# A nanobody against a bacterial sugar O-acyltransferase

A lysine on a β-strand, two positions along from an arginine, is the landmark of this site on a bacterial sugar O-acyltransferase. The binder is a 120-residue nanobody, numbered sequentially rather than by an antibody scheme. All structures here are predicted, and every change in binding is a computational model's judgement of them, not a measurement.

Target sequence: MKSLYIVGAGGFGREVYDWIRDALDMHNEYHFTAFLDDNQSALRDFDLEASVKPLKEYRYKEGDCLICGIGNPQLKYKLCQPLVEAGAEFLTVIHPSAKVGARSKIGIGSVICPQVVITCDVRIGTFVLLNLTTTVGHDATIGDWSTISAHCDITGSVQLGASVFMGSGARVIPQKRVGDSATLGAGAVVIRDVSAGCSVFGNPARTIFSNACSEIKT

Starting nanobody: QVQLQESGGGSVQAGGSLRLSCVASGSSISTYDMDWYRQAPGKQRELVAGIFTNGDTIYGDFVKGRFTISRDNAKNTVYLQMDSLKPEDTAVYYCAAEKLTDFGILLTYWGHGTQVTVSS

In silico complex, binder last:
């Protein structure tokens, strides 16, 4: 019986907690032990029988397994990467209602939420979050630590870099490239390549913020 | 639970060839997707090649037709034929076996790795 932890007790962590029994044998193989979050009040306003343990005090032990329950790409890297380096076992979770097409690969630590459709020949990196009902077209690639919110459409041959954030309902037309650490705002319709570190919004999406495009090398 | 043991690594001159083998025990590989990964010092582990249970294959972009993955389910073994080797292919090569459980966990089992060194 493995001890299950969810890293992060925020909204996404609670979503995972709610549906994870669809994707894990909680009767015979896994026992939910705690959320890992330094905000020990994270669950105060919720009727939830779950413990929260401080992440900064957690030390990985054999028999523990973790799920990344953090949406923000920079924060999940900051909080999960040290655990990975310490040898922590992160589960790669694919909800049973999701579809994964032929020859597609999903990297370790990724969380594929309910009703996601991944088509053929897709490459999903490590610690990628694909949230509810998102679709990923043929030959698309998604770099490590990226977070794709609900109802997104990543179309054919799109290349998303590492640590990309796509807000709810964002769409990228075929064959476009989105650089590392870019942000696509909710409902954005991306019709041109997006440089690394840039934030784009709207339909058609336009750059509204660039954090350090000259410092990012792809 | 499957256990994996790589062999066939070693040193070779640029332009040479090596054949890696990965022998599995504890379970038949017929129900697993099988992969080769590599990791050079200071770099992230990257996919080299994969072969699915139905025989489909995939390759990392850097392979460019130089490597061929194959499986022999009867011998419980996966191979990586590496031709036209370059110094940048120097890395530890890992065999991996992947299986999606009846629930929703993608299980990955790793071998111990075999060193490949390519001299210029």
């Amino acid at each position: 019986m493995k001890s299950l932890y969810i890293v992060g007790a925020g909204g996404f962590g609670r979503e995972v907690y709610d549906w994870i029994r669809d994707a894990l044998d909680m009767h015979n193989e896994y026992h939910f032990t705690a959320f890992l979050d330094d905000n020990q009040s994270a669950l105060r306003d919720f009727d939830l029988e779950a413990s929260v343990k401080p992440l900064k005090e957690y030390r990985y032990k054999e028999g523990d397994c973790l799920i990344c329950g953090i949406g923000n790409p920079q924060l999940k890297y900051k909080l999960c990467q040290p655990l990975v380096e310490a040898g922590a076992e992160f589960l790669t979770v694919i909800h049973p209602s999701a579809k994964v097409g032929a020859r597609s690969k999903i990297g370790i630590g990724s969380v594929i939420c309910p009703q996601v459709v991944i088509t053929c020949d897709v490459r999903i990196g490590t610690f990628v979050l694909l949230n509810l009902t998102t679709t990923v077209g043929h030959d698309a690639t998604i770099g490590d630590w990226s977070t794709i919110s609900a109802h997104c459409d990543i179309t054919g041959s799109v290349q998303l870099g590492a640590s990309v954030f796509m807000g709810s309902g964002a769409r990228v037309i075929p064959q476009k490239r989105v650089g590392d650490s870019a942000t696509l705002g909710a409902g954005a319709v991306v019709i041109r390549d997006v440089s690394a570190g840039c934030s784009v919004f709207g339909n058609p999406a336009r750059t509204i913020f660039s954090n350090a495009c000259s410092e990012i090398k792809t | 639970q499957v256990q994996l043991q790589e062999s066939g690594g070693g040193s070779v001159q640029a332009g040479g060839s090596l054949r890696l083998s990965c022998v599995a025990s504890g379970s038949s590989i017929s129900t697993y997707d099988m992969d080769w990964y590599r990791q050079a010092p200071g770099k992230q582990r990257e996919l080299v090649a994969g072969i699915f249970t139905n025989g489909d294959t995939i390759y990392g972009d850097f392979v460019k037709g130089r490597f061929t993955i194959s499986r022999d389910n009867a011998k419980n073994t996966v191979y990586l034929q590496m031709d036209s080797l370059k110094p940048e292919d120097t890395a530890v090569y890992y065999c991996a076996a992947e299986k999606l459980t009846d629930f929703g966990i993608l299980l990955t089992y790793w071998g111990h790795g075999t060193q490949v060194t390519v001299s210029s």

The lysine is the target's Lys105, which forms salt bridges with binder Asp35 in CDR1 and Glu98 in CDR3. From CDR2, Phe52 and Ile58 lie against it and target Arg103, while Asp56 pairs with that arginine.

CDR3 covers a more hydrophobic surface. Its Gly104 and Leu106 make backbone hydrogen bonds to target Ile94 and Thr92, and Gly104 makes another to target Ala23. Binder Leu100, Phe103 and Ile105 add side-chain packing. Each round modifies the working design, and its substitutions are kept only if the variant is superior.

## CDR2 and the basic patch

Round 1 makes Ile58Glu + Phe103Val, and the result is far inferior by the score. Binder Ile58 had rested against target Arg103 and Lys105, and binder Phe103 against target Ala23, Leu24 and Asp25. The variant cannot be placed reliably. Both substitutions give up hydrophobic surface, and either could be responsible.

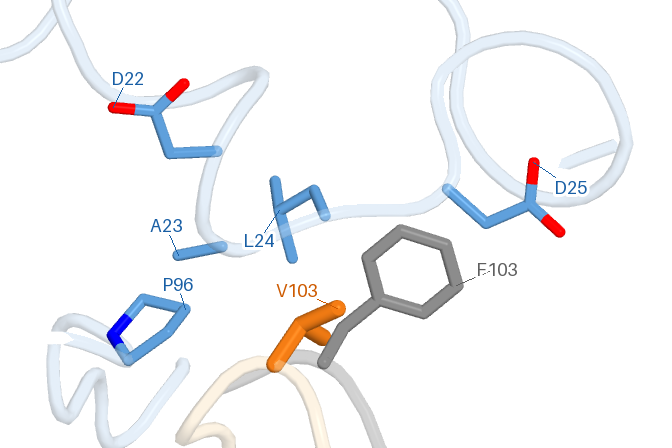
Phe103Val overlaid on the earlier pose near target Ala23, Leu24 and Asp25, with the old side chain gray, the new one orange and target residues blue. Dashes in these pictures mark polar contacts in a single prediction; the description keeps to bonds found in a majority of the models.

Asp35Tyr + Phe52Asp, in round 2, is also inferior by a wide margin. The salt bridge from binder Asp35 to target Lys105 disappears, along with Phe52's packing. The nanobody adopts a different pose, with both new residues against target Phe209, which suggests that one or both originals help hold it at the basic patch.

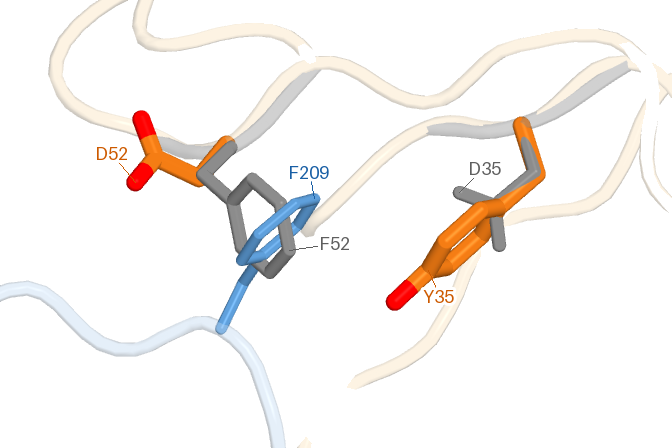
Phe52Asp + Asp35Tyr beside target Phe209, with the old binder overlaid on the new pose.

Round 3 tries Ile58Gln alone, which the score rates far inferior. No dependable pose emerges to replace isoleucine's contacts with target Arg103 and Lys105. Arginine and lysine carry their charges on long hydrocarbon stems, and a polar amide probably covers those stems poorly.

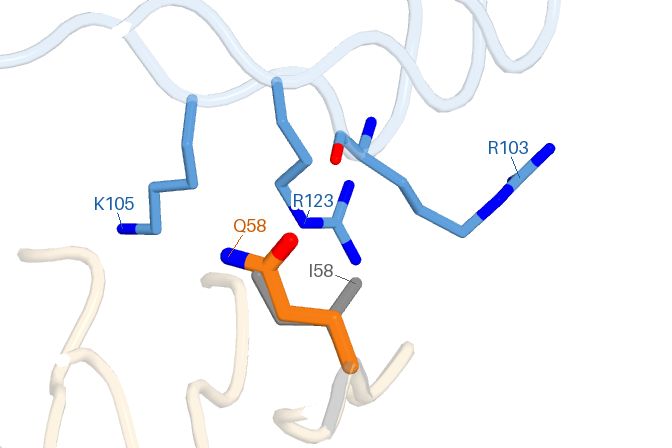
Ile58Gln overlaid on the earlier pose near target Arg103, Lys105 and Arg123.

In round 4, Phe52Gln is superior by the score and enters the working design. Glutamine trades the ring's packing for a hydrogen bond to the backbone of target Arg103, and binder Leu47 now meets target Lys105. CDR3 shifts too: binder Phe103 leaves target Leu24 and Asp25 for His27 and Tyr30, and binder Gly104 loses its bond to target Ala23. The gain may owe as much to this resettling as to the new hydrogen bond.

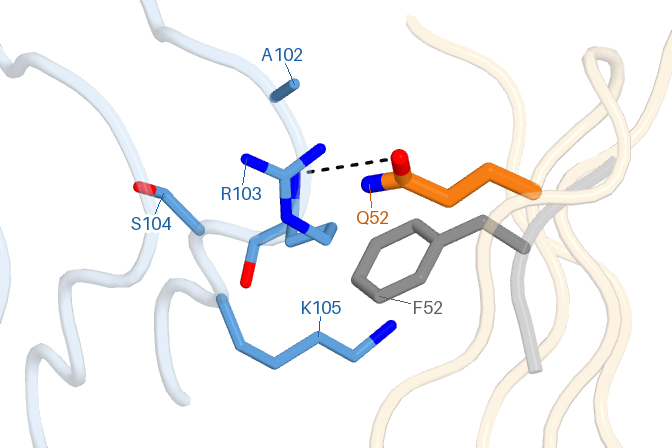
Phe52Gln beside target Ala102, Arg103, Ser104 and Lys105.

## The flanks of CDR2 and CDR3

Round 5 brings Asp56Glu + Leu100Val, a far inferior pair by the score. Binder Asp56 had formed a salt bridge with target Arg103, and binder Leu100 had touched target Ile94, but the variant's placement is uncertain. Both substitutions preserve chemistry while altering length, so reach may matter at one or both positions.

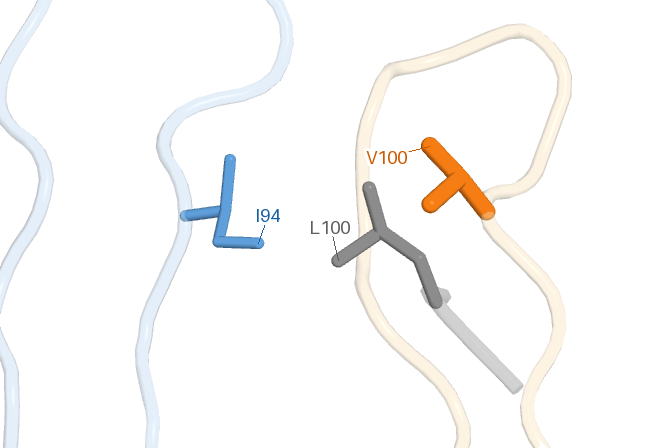
Leu100Val beside target Ile94.

The score finds Thr108Arg, in round 6, greatly inferior. The CDR3 threonine had no stable target contact, whereas arginine hydrogen-bonds to the backbone of target Ile106 and lies against target Ile108. Meanwhile binder Phe103 slips from target His27 and Tyr30 back to Leu24 and Asp25, and binder Leu47 loses target Lys105. The new contacts seem to come at the expense of the fit elsewhere.

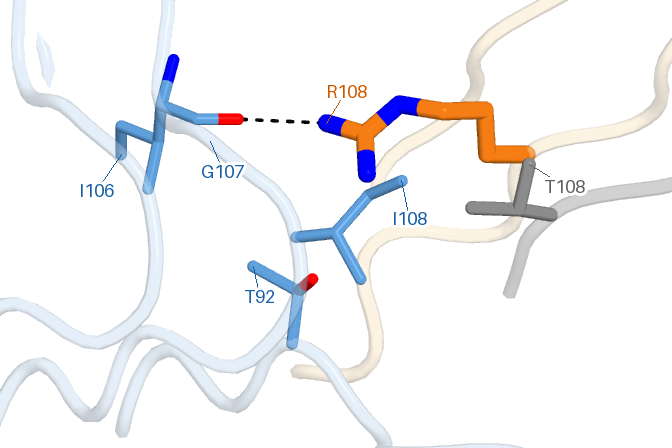
Thr108Arg near target Thr92, Ile106, Gly107 and Ile108.

Ile58Val follows in round 7 and is far inferior by the score. One carbon shorter, valine still touches target Arg103 but no longer reaches Lys105, while binder Phe103 picks up target Leu24. Taken with the glutamine result, this suggests that position 58 needs both hydrophobicity and enough length to span the two basic residues.

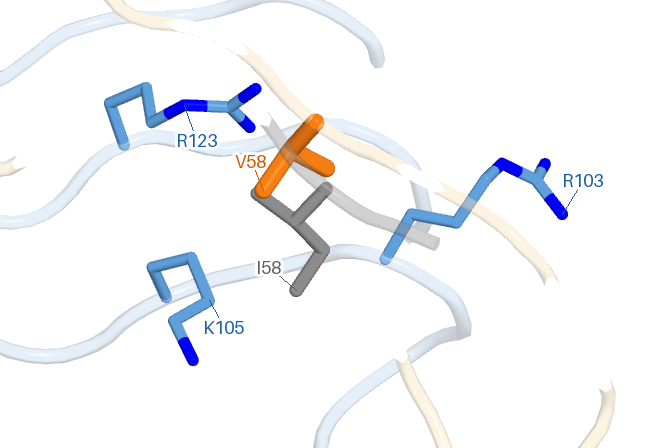
Ile58Val beside target Arg103, Lys105 and Arg123.

Round 8 combines Ile58Leu + Glu98Ser, again heavily inferior by the score. The model offers no trustworthy pose. Serine cannot reproduce binder Glu98's salt bridge to target Lys105, and leucine moves the branch of the side chain that covered target Arg103 and Lys105. Their effects cannot be separated.

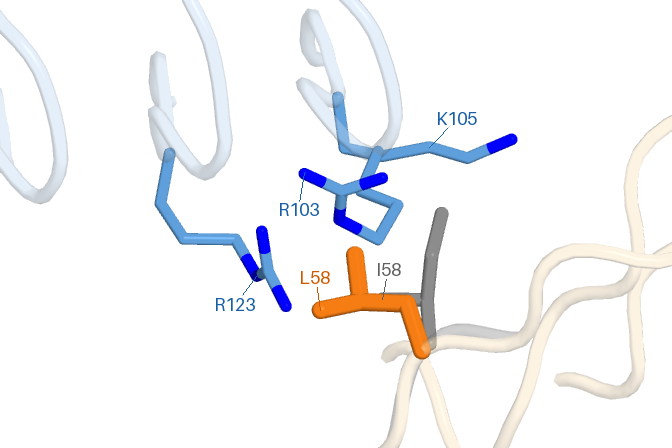
Ile58Leu from round 8, overlaid on the earlier pose near target Arg103, Lys105 and Arg123.

For Ile58Leu + Leu107Pro, round 9, the score is likewise far inferior. Binder Leu107 had only grazed target Tyr30, but proline restricts the backbone right beside binder Leu106, which bonds to the target's strand. The pose is again unresolved. Leucine at 58 is suspect, though it is never tested alone.

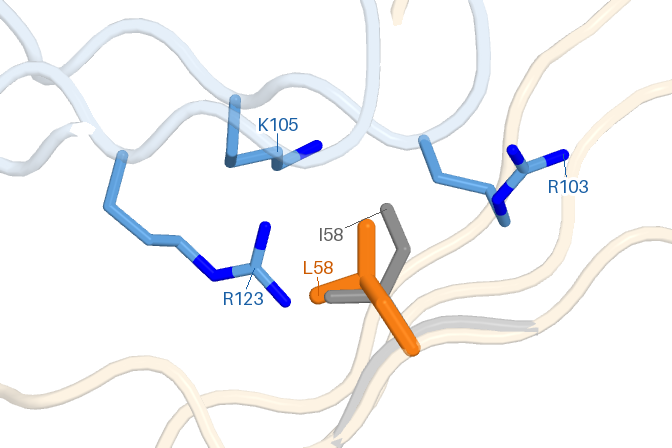
Ile58Leu from round 9, overlaid on the earlier pose near target Arg103, Lys105 and Arg123.

## CDR3 along the target's strand and helix

Round 10, Leu100Asp + Leu106Ile, proves far inferior by the score. Binder Leu100 had leaned on target Ile94, and binder Leu106 had met target Thr92 through both backbone and side chain. The variant has no convincing placement. A carboxylate is a poor partner for isoleucine, and branching nearer the backbone at 106 could also disturb the fit.

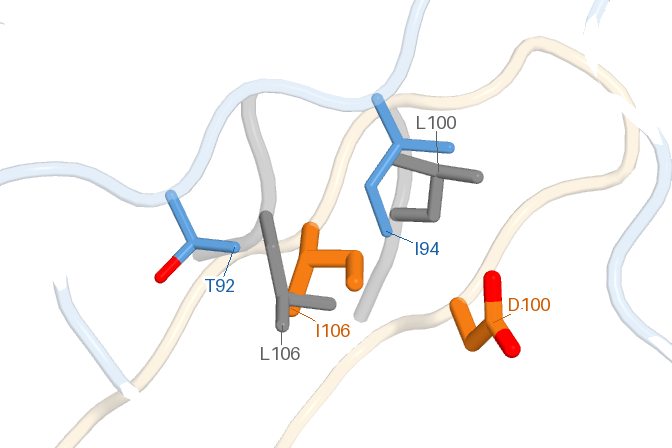
Leu100Asp + Leu106Ile overlaid on the earlier pose near target Thr92 and Ile94.

With Asp56Gly + Gly104Leu in round 11, the design is much inferior by the score. Glycine at 56 cannot form the salt bridge to target Arg103, and leucine adds bulk where the binder's backbone bonds to target Ile94. Either might explain why the model cannot settle on a pose.

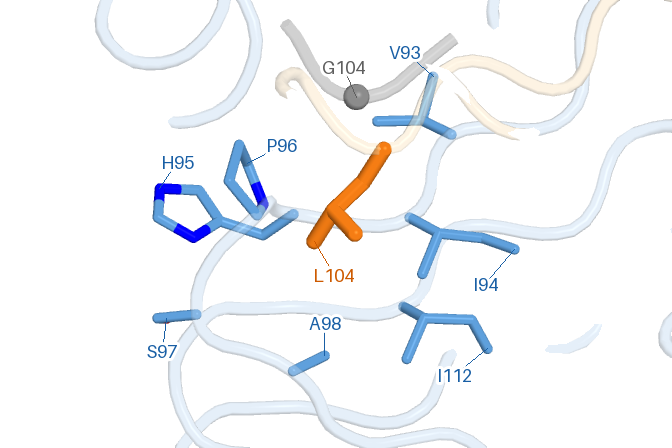
Gly104Leu overlaid on the earlier pose near target Val93, Ile94, His95 and Pro96.

Round 12 pairs Leu100Phe + Asp102Gln and comes out far inferior by the score. The phenylalanine keeps leucine's contact with target Ile94 and adds Pro96. Glutamine, like the aspartate before it, only brushes target His27 and Pro96. These contacts do not explain the loss.

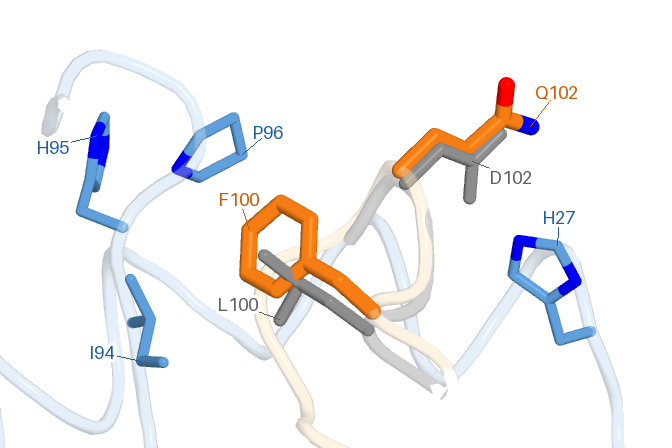
Leu100Phe + Asp102Gln near target His27, Ile94, His95 and Pro96.

By the score, Phe103Tyr in round 13 is far inferior. The binder's phenylalanine had sat among target Ala23, His27 and Tyr30. Tyrosine keeps Ala23 but turns to Leu24 and Asp25, and binder Ile105 also picks up target Leu24. The added hydroxyl may be hard to accommodate in the ring's previous seat.

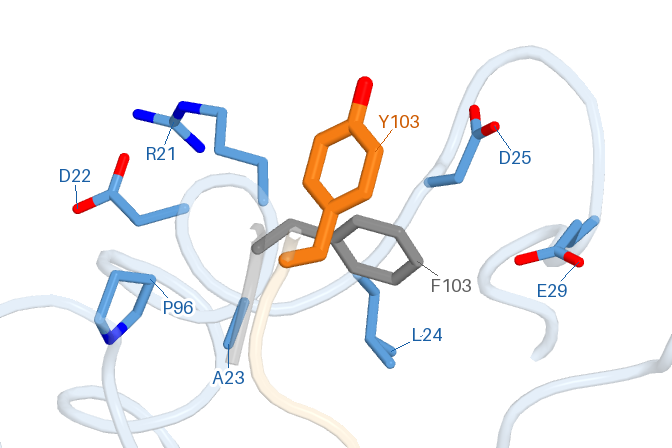
Phe103Tyr near target Asp22, Ala23, Leu24 and Asp25.

## Position 52 and the tip of CDR3

Round 14 makes Gln52Phe + Asp102Ser, which is superior by the score, and both substitutions join the working design. The restored phenylalanine lies against target Arg103 in place of glutamine's hydrogen bond, and binder Leu47 loses target Lys105. Serine, like aspartate, is at the very edge of target His27 and Pro96. The contacts offer no clear reason for the gain, and this comparison alone cannot divide the credit.

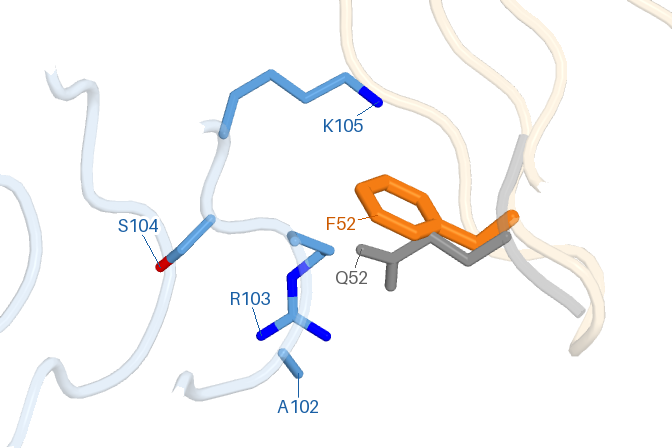
Gln52Phe beside target Ala102, Arg103, Ser104 and Lys105.

Gly104Ile, in round 15, is inferior by the score. The backbone bond to target Ile94 survives, and the new side chain meets target Trp19, Ile20, Ala23, Val93, His95 and Pro96. Extra contact evidently need not help. Isoleucine may crowd this spot, or strain a loop shape that glycine adopts easily.

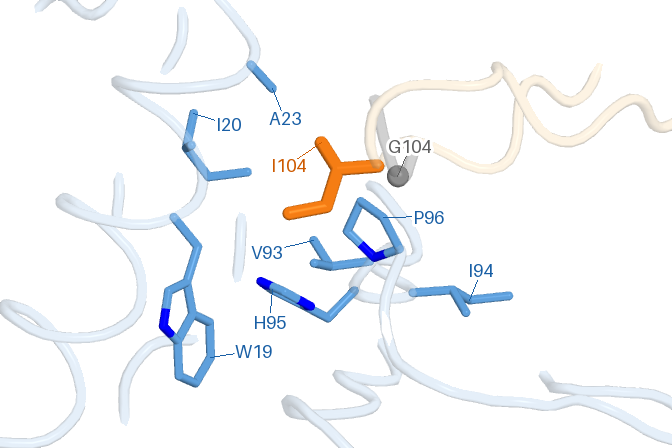
Gly104Ile among target Trp19, Ile20, Ala23, Val93, Ile94, His95 and Pro96.

In round 16 the score marks Phe103Ser as far inferior. A hydrogen bond to the backbone of target Ala23 replaces the ring's packing with Ala23, His27 and Tyr30, and binder Ile105 loses target Tyr30 as well. One polar bond is probably poor compensation for so much nonpolar contact.

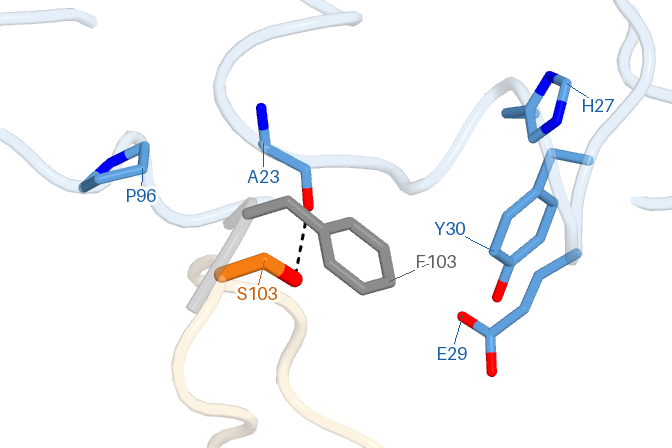
Phe103Ser near target Ala23, His27 and Tyr30.

Round 17 tests Phe52Lys, and it is inferior by the score. Lysine gives up packing with target Arg103 and hydrogen-bonds to the backbone of target Ser104. Binder Leu47 regains target Lys105, and binder Leu107 settles against target Tyr30. Since both phenylalanine and neutral glutamine serve at 52, a plausible cost is positive charge beside two basic target residues.

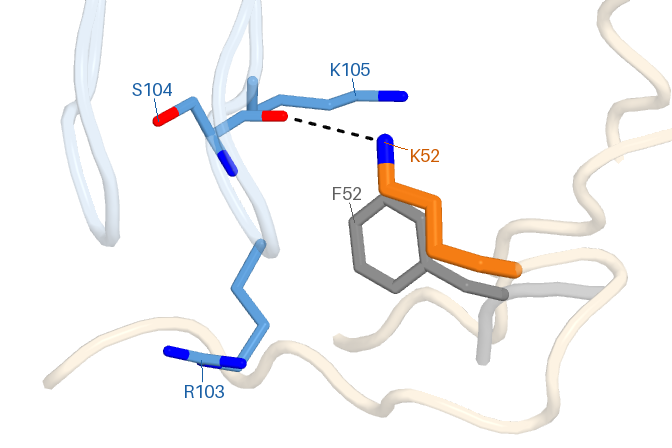
Phe52Lys beside target Arg103, Ser104 and Lys105.

## The complete interface

The best design overall comes from round 14. It is far superior to the start by the score, and its interface is predicted with confidence.

Final nanobody: QVQLQESGGGSVQAGGSLRLSCVASGSSISTYDMDWYRQAPGKQRELVAGIFTNGDTIYGDFVKGRFTISRDNAKNTVYLQMDSLKPEDTAVYYCAAEKLTSFGILLTYWGHGTQVTVSS

Because position 52 has returned to phenylalanine, the only net substitution is Asp102Ser, so the gain over the start belongs to it. Serine itself scarcely meets the target. A small, uncharged residue may instead help CDR3 settle, with binder Phe103 against target His27 and Tyr30, but that remains an inference.

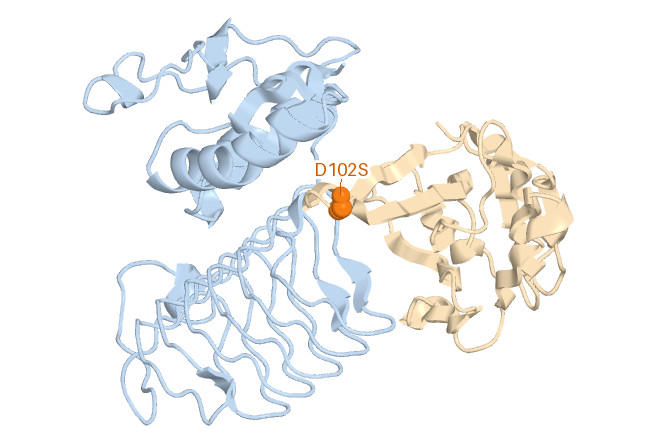
The final complex, with the target pale blue, the binder pale orange and the side chain that differs from the start as orange spheres.

## What this target wants

At the basic patch, the predictions favor a mix of charge pairing and hydrophobic cover. Binder Asp35 and Glu98 pair with target Lys105, and Asp56 with target Arg103, although none of these acids is varied alone. Isoleucine is preferred at 58, where it finally contacts target Arg103, Lys105 and Arg123. Position 52 accepts phenylalanine or glutamine.

In CDR3, the predictions favor serine at 102, phenylalanine at 103 and glycine at 104. Binder Gly104 and Leu106 supply backbone bonds to target Ile94 and Thr92, supported by hydrophobic packing from Leu100 against target Ile94 and from Ile105 against target Tyr30 and Leu91.

The model disfavors shorter or polar residues at binder position 58, lysine at 52, tyrosine or serine at 103, bulk at 104 and arginine at 108. Several of these add a hydrogen bond or more packing, yet predicted binding is better when the existing fit is preserved.